# Fitting a minibinder to the strands of LptA

A site built mostly from β-strands poses two chemical problems at once. Exposed strand edges need hydrogen-bond partners in the right geometry, while the hydrophobic side chains between them need cover from water. A binder has to supply both without straining its own backbone.

The target here is LptA, a bacterial periplasmic protein that helps carry lipopolysaccharide to the outer membrane. The binder has 78 residues, arranged as two short strands and three helices.

Target sequence: MYRKIVILLLSLCSLYAEKIEINAKIFEGNKDSQTGVFSKDVSIRQGKDYLNCQVLTIRTNKDNKIASYEAQYVTSFSISLNKDNFKGKADKIVYDVNKNTYELIGNVKITENNKELSADYIYINQNDGTYKVKSDKANKPVKLIFEIAK

Starting binder: NILTVESNDDDLTLKELLELIKEAIEKYLKEQGYSEEEIKKAVKNIHKDIENFLKKIPQLFPPDGLIARAAKAWAQGN

All structures and binding outcomes here are computed, and none has been measured. Each trial alters the current lead, the best design so far, and its changes carry forward only if the variant ranks higher. Changes always refer to binder residues.

## Trial 1: D9L

Binder D9, in the loop between the two strands, makes a backbone hydrogen bond with target S135. Set against LptA, variant D9L shows no change in predicted affinity. Leucine still bonds to S135 through the backbone and also touches target V142, but that extra hydrophobic contact seems to count for little.

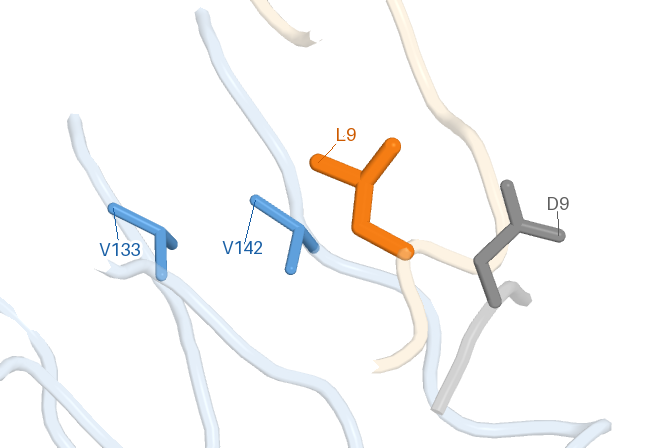
D9L beside target V133 and V142, with the old side chain in gray, the new one in orange and target residues in blue. Throughout, dashed lines are the polar contacts of just the one model drawn; some don't hold up in repeat predictions, and the text doesn't count them.

## Trial 2: N1E, S7P and K56N

Binder N1 pairs its backbone with target I148, and S7, in the first strand, bonds to target S135 and V142. K56, in the second helix, lies against target L81 and F86 and forms a salt bridge with D84. The modelled interface after these changes is plausibly as stable as before.

E1 touches I148 without the bond, and N56 keeps only the hydrophobic contacts. P7, which has no backbone NH to donate, loses the serine's bonds, and binder L3 unpairs from target F146. The contacts do not explain why these losses cost so little.

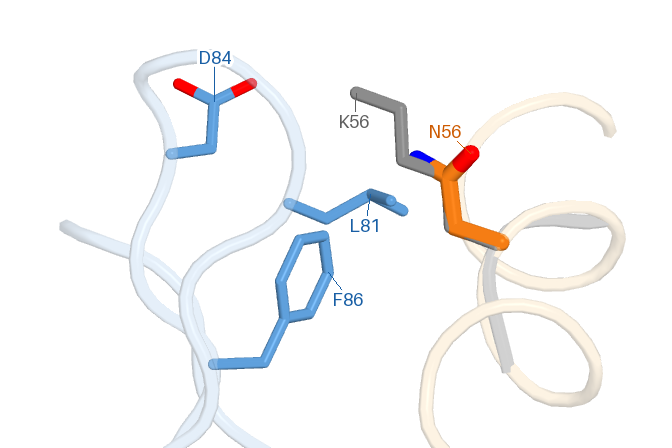
K56N with target L81, D84 and F86.

## Trial 3: N1Q

N1, at the binder's tip, shares a backbone hydrogen bond with target I148. When N1Q is introduced into the current lead, predicted binding holds steady. Glutamine makes the same bond, as one might expect of an interaction that uses only main-chain atoms.

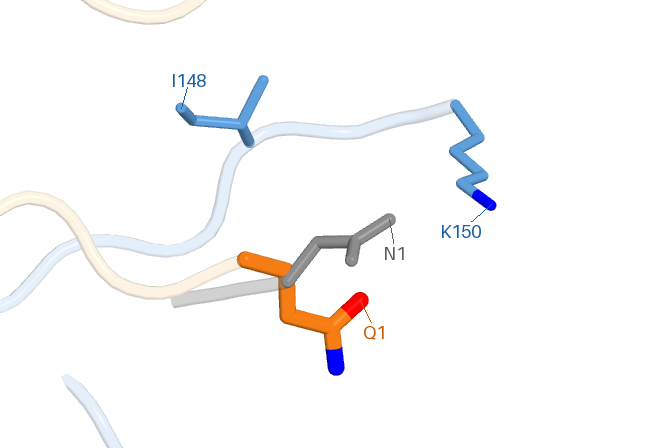
N1Q with target I148 and K150.

## Trial 4: I2T

I2, in the binder's first strand, rests against target I145. With I2T, the design is predicted to bind as tightly as the current lead. Threonine keeps the contact. Both residues are β-branched and suit a strand, which may matter more here than hydrophobicity.

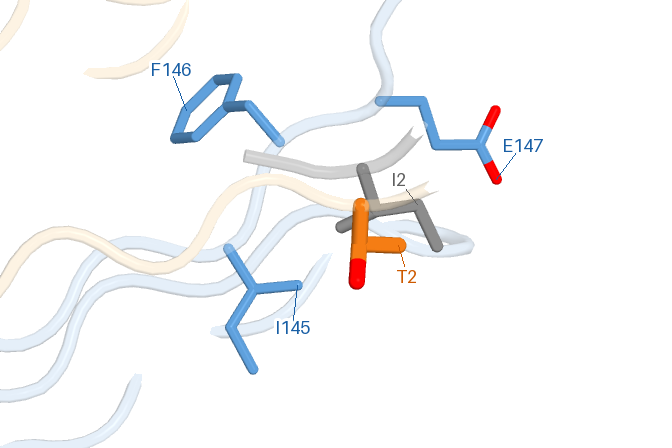
I2T with target I145, F146 and E147.

## Trial 5: K56Q

Binder K56 lays its chain across target L81 and F86 and pairs its charge with D84. Variant K56Q leaves computed affinity unchanged. Glutamine preserves the packing and gives up the salt bridge, as asparagine does in trial 2, so the charge pair appears dispensable.

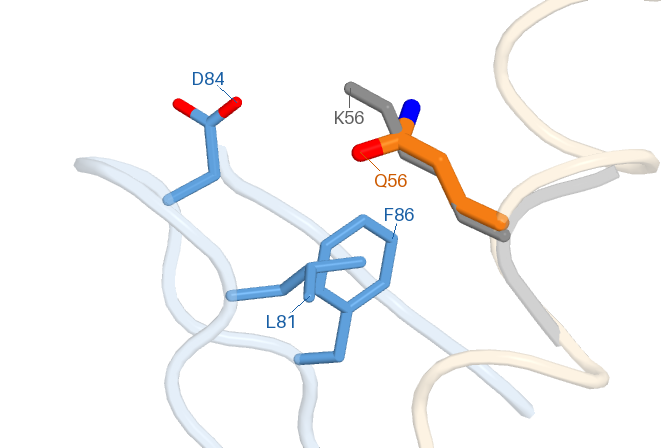
K56Q with target L81, D84 and F86.

## Trial 6: D9Y

Binder D9, the loop residue bonded to target S135, becomes aromatic. After D9Y, the predicted interface is plausibly as stable as before. Tyrosine loses the bond and only grazes target K134 and S135. Together with D9L, this suggests that little depends on this side chain.

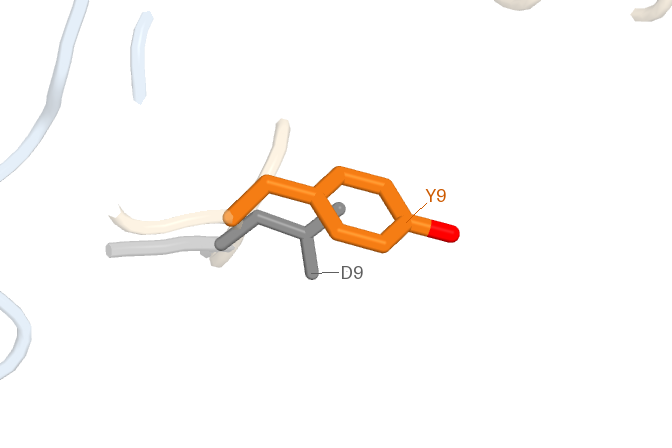
D9Y, with no target residue near enough to be drawn.

## Trial 7: R69S

R69, in the binder's third helix, touches target I20 and Q46 and hydrogen-bonds to the latter. With R69S in the current lead, modelled binding stays level. Serine retains only the I20 contact, and far away, binder N1 and L3 lose their backbone bonds to the target. The arginine's long reach seems unnecessary.

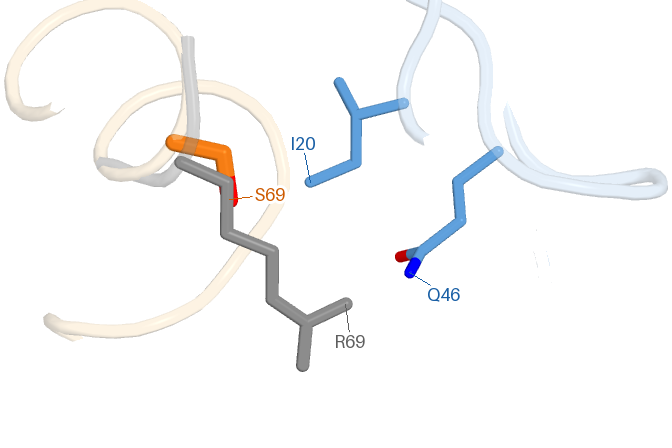
R69S with target I20 and Q46.

## Trial 8: W74Y

Binder W74, late in the third helix, spreads over target F27, T35, G36 and F38. The W74Y variant is expected to be as tight a binder as the current lead. Tyrosine still meets both phenylalanines, and binder P58 gains a backbone hydrogen bond to target Y102. A smaller ring may be enough for this aromatic patch.

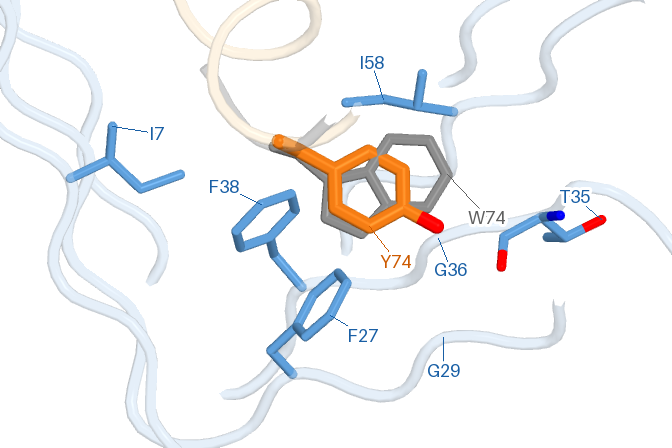
W74Y among target residues including F27, T35, G36, F38 and I58.

## Trial 9: I46L, I50V and R69E

I46 and I50, in the binder's second helix, both press against target F146, while binder R69 meets target I20 and Q46. Assessed against LptA, the triple variant shows no shift in predicted affinity.

L46 and V50 stay on F146, and E69 keeps only I20. Binder V5 and S7 lose backbone pairing with the target. The conservative swaps probably preserve the cover over F146, and position 69 appears to tolerate even a reversed charge.

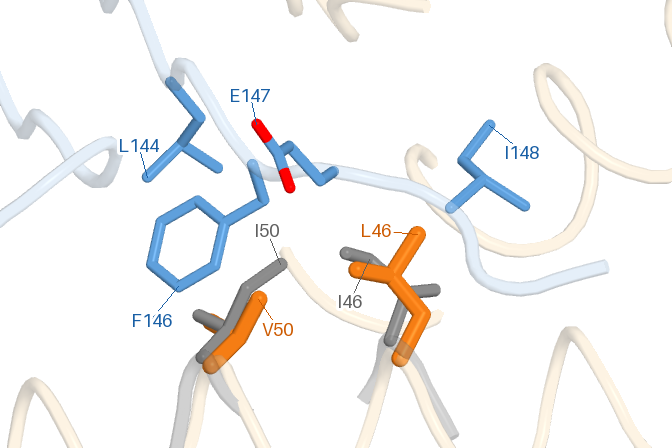
I46L and I50V with target L144, F146, E147 and I148.

## Trial 10: N78L

N78, the binder's C-terminal residue, makes a backbone hydrogen bond with target K31. The computed interface after N78L is plausibly no more or less stable. Leucine finds no lasting contact, which suggests that this end contributes little. The starting design remains the current lead.

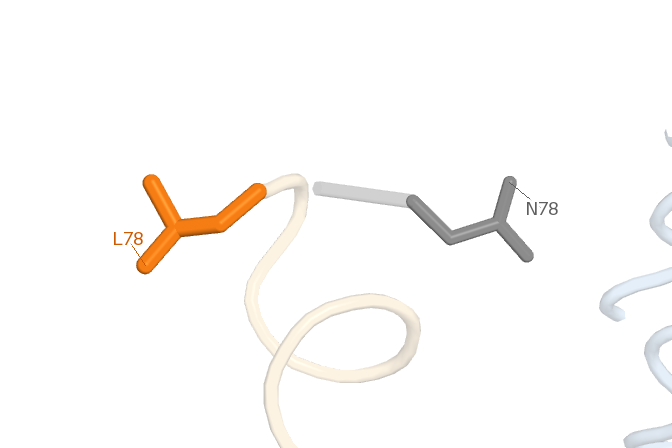
N78L, with the old binder overlaid on the new pose and no target residue close enough to show.

## Trial 11: P62G

Binder P62 sits in the loop between the second and third helices, only brushing target Y69 and Y102. When P62G is introduced, predicted binding improves greatly, and the variant becomes the current lead.

Glycine itself only skims target Y95 and Y102, and the new contacts appear in the flanking helices. Binder I57 reaches target I122, binder L66 reaches target I79, and binder I67 reaches target I44. Meanwhile, binder V5 and S7 lose backbone pairing and L3 leaves target I148. Proline restricts the backbone, whereas glycine allows angles that other residues resist, so a freer turn probably lets both helices settle against the hydrophobic surface.

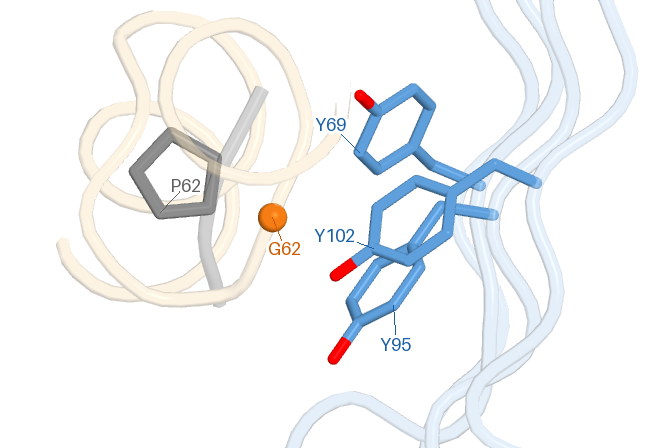
P62G with target Y69, Y95 and Y102.

## Trial 12: A68G

A68, in the binder's third helix, makes only glancing contact with target Y69. With A68G, the design is modelled to bind as tightly as the current lead. Glycine is just as peripheral. Binder G62 gains a backbone bond to target Y69 and binder I57 meets target L104, while binder F61 leaves target Y102. These small shifts may cancel out.

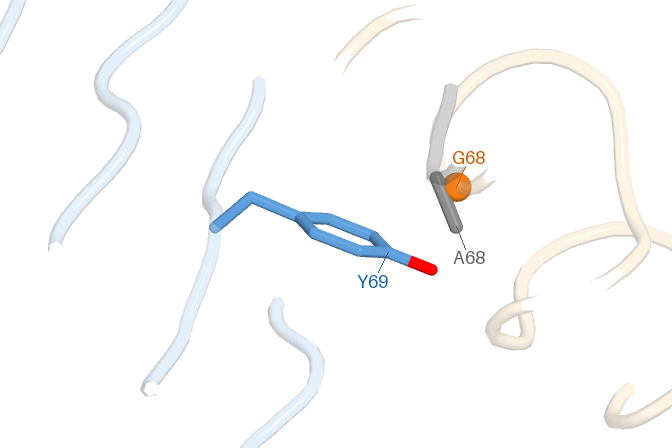
A68G beside target Y69.

## Trial 13: I46T

Binder I46, in the second helix, leans on target F146. Variant I46T shows a large gain in predicted affinity and becomes the current lead.

Threonine still touches F146 and adds a hydrogen bond to the backbone of target A149. Binder L3 now lies against target F146 and I148, and binder V5 pairs again with target L144. In exchange, binder D49 and F53 leave F146, and binder I2 leaves target I145.

Threonine offers a methyl group for packing and a hydroxyl for bonding, a combination that neither isoleucine nor the leucine of trial 9 has. That likely helps hold the target's C-terminal stretch alongside the binder's first strand.

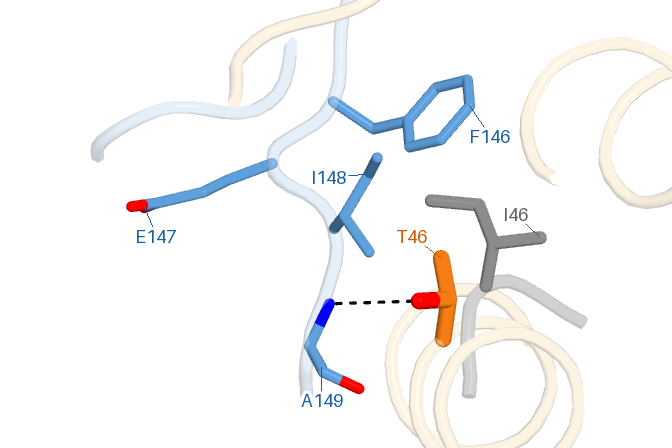
I46T with target F146, E147, I148 and A149.

## Trial 14: S7D, I25Q and N45R

Binder S7 pairs its backbone with target V142. I25, in the first helix, covers target F146 and I148, and N45, in the second, touches target A149 and bonds to the backbone of K150. After these changes, the modelled interface is plausibly far less stable, so the current lead stays.

D7 shifts to target K134 and bonds to the backbone of S135. Q25 bonds to the backbone of I148 but leaves F146, and R45 hardly reaches K150. Binder N1 and L3 lose their bonds to target I148 and F146, with L3 pairing with target L144 instead. The strand seems to slip out of register as the hold on the target's tail loosens, though no single change can be blamed.

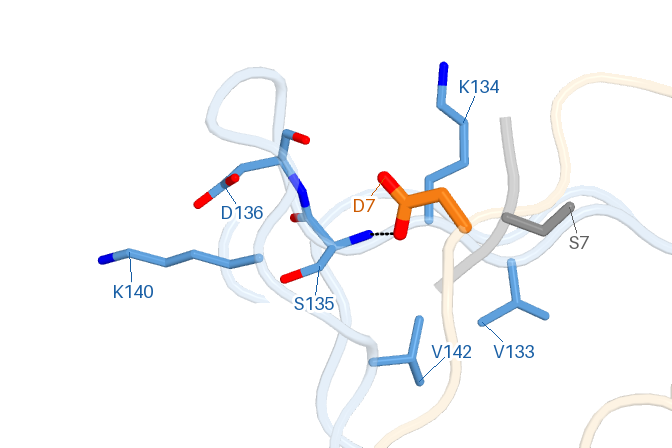
S7D, with the old binder overlaid on the new pose, near target residues including K134, S135 and V142.

## Trial 15: I67W

Binder I67, in the third helix, nestles among target I44, L51 and Y69. When I67W enters the current lead, computed binding holds steady. Tryptophan keeps Y69 and extends to target L56, E70, A71, I93 and V94. However, binder F61 and A75 lose backbone bonds to target Y69 and N64, respectively. The larger ring appears to trade one set of interactions for another.

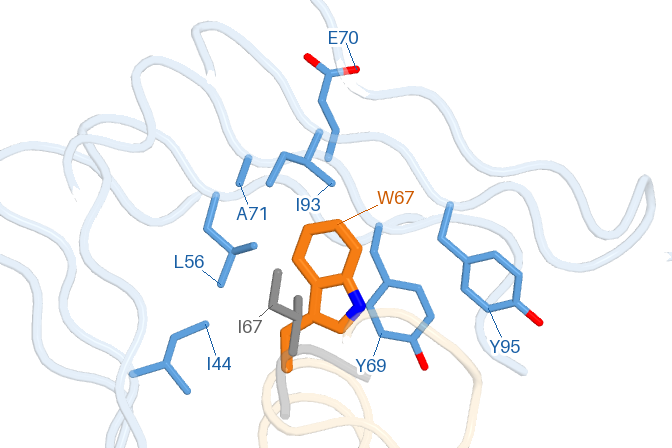
I67W among target residues including I44, L56, Y69 and I93.

## Trial 16: D11L, I25T and P63Y

Binder D11, in the second strand, touches target K134. Binder I25 covers target F146 and I148, and the binder's loop residue P63 rests on target Y95. The resulting design is predicted to be as tight a binder as the current lead.

L11 adds target K132, and T25 keeps only I148. Y63 spreads over target I66, Y95 and V97, with a backbone bond to Y95. Gains in one place may offset the lost cover on F146, but the effects cannot be separated.

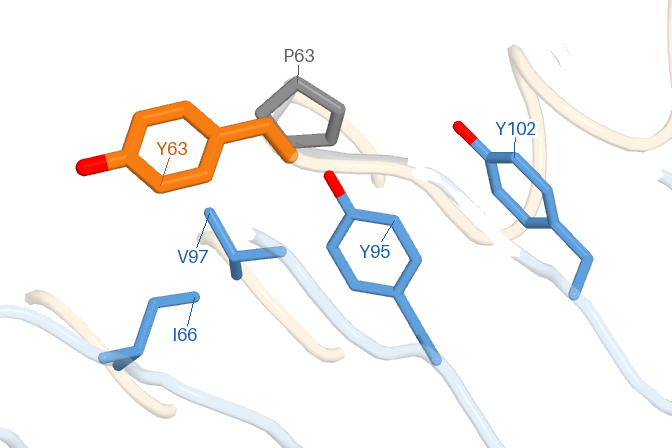
P63Y with target I66, Y95, V97 and Y102.

## Trial 17: D11E, L54F and A68G

Binder D11 touches target K134, binder L54 in the second helix touches target Y131, and binder A68 grazes target Y69. Set against LptA, this variant shows a gain in predicted affinity, and all three changes carry forward.

The longer E11 keeps K134 and forms a salt bridge with target K132. F54 spans target L117, Y131 and V133, while G68 stays marginal. Nearby, binder Q59 meets target L81, and binder F61 exchanges target Y102 for L104. Since A68G alone makes no difference in trial 12, the charge pair and the broader ring are the likelier contributors, although neither is tested alone.

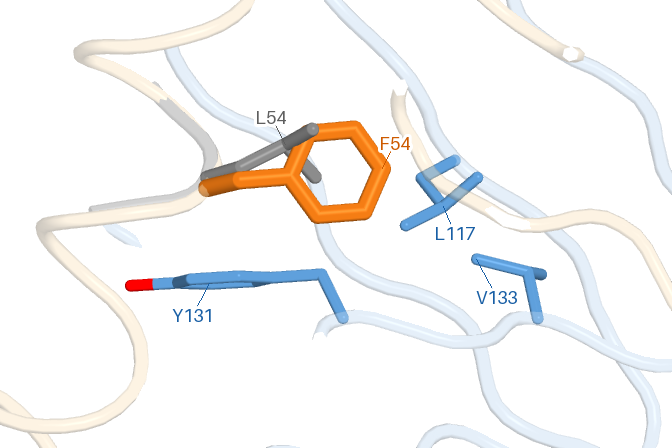
L54F with target L117, Y131 and V133.

## Trial 18: F61L

F61, at the end of the binder's second helix, sits against target F77, I93 and L104 and makes a backbone bond to target Y69. After F61L, the predicted interface is plausibly as stable as before, and the change is not kept. Leucine retains the bond, I93 and L104, and swaps F77 for target Y102. Hydrophobic bulk seems sufficient here without a ring.

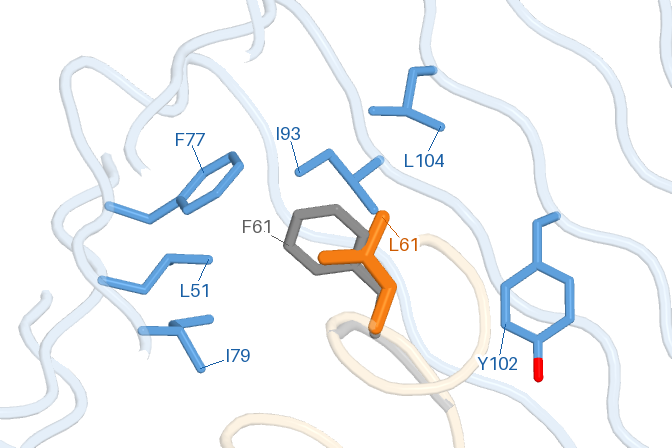
F61L among target residues including F77, I93, Y102 and L104.

## The best design and what LptA asks of a binder

The best design is the trial 17 variant, carrying D11E, I46T, L54F, P62G and A68G. It is predicted to bind far better than the start, and its interface is modelled with confidence.

Final binder: NILTVESNDDELTLKELLELIKEAIEKYLKEQGYSEEEIKKAVKNTHKDIENFFKKIPQLFGPDGLIGRAAKAWAQGN

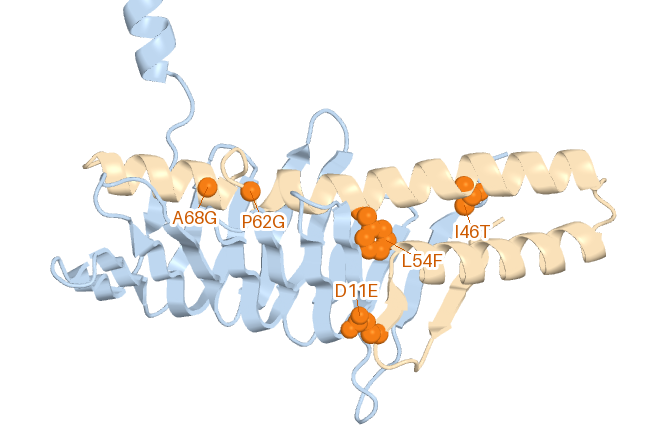
The final complex, with the target in pale blue, the binder in pale orange and side chains that differ from the start as orange spheres.

The predictions favor a binder that holds LptA's C-terminal stretch from several sides. Binder residues 1 to 7 pair their backbone with target V142 to I148, while hydrophobic side chains at binder positions 21, 25 and 50 cover target F146. A small hydroxyl-bearing residue at binder position 46 and asparagine at 45 bond to the target backbone just beyond.

They also favor a broad hydrophobic face, supplied by binder F53, I57, L60, F61, L66, I67 and W74, with glycine at 62 apparently letting the two helices seat together. Leucine serves as well at 61, and tyrosine at 74. Phenylalanine at 54 and glutamate at 11 are favored as part of a combined change.

Binder positions 1, 2, 9, 56, 69 and 78 tolerate the substitutions tried, and extra bulk at 67 brings no predicted benefit. The predictions argue against proline at 62, and against the combination of changes at 7, 25 and 45 that shifts the strand pairing and strips contacts from the target's tail.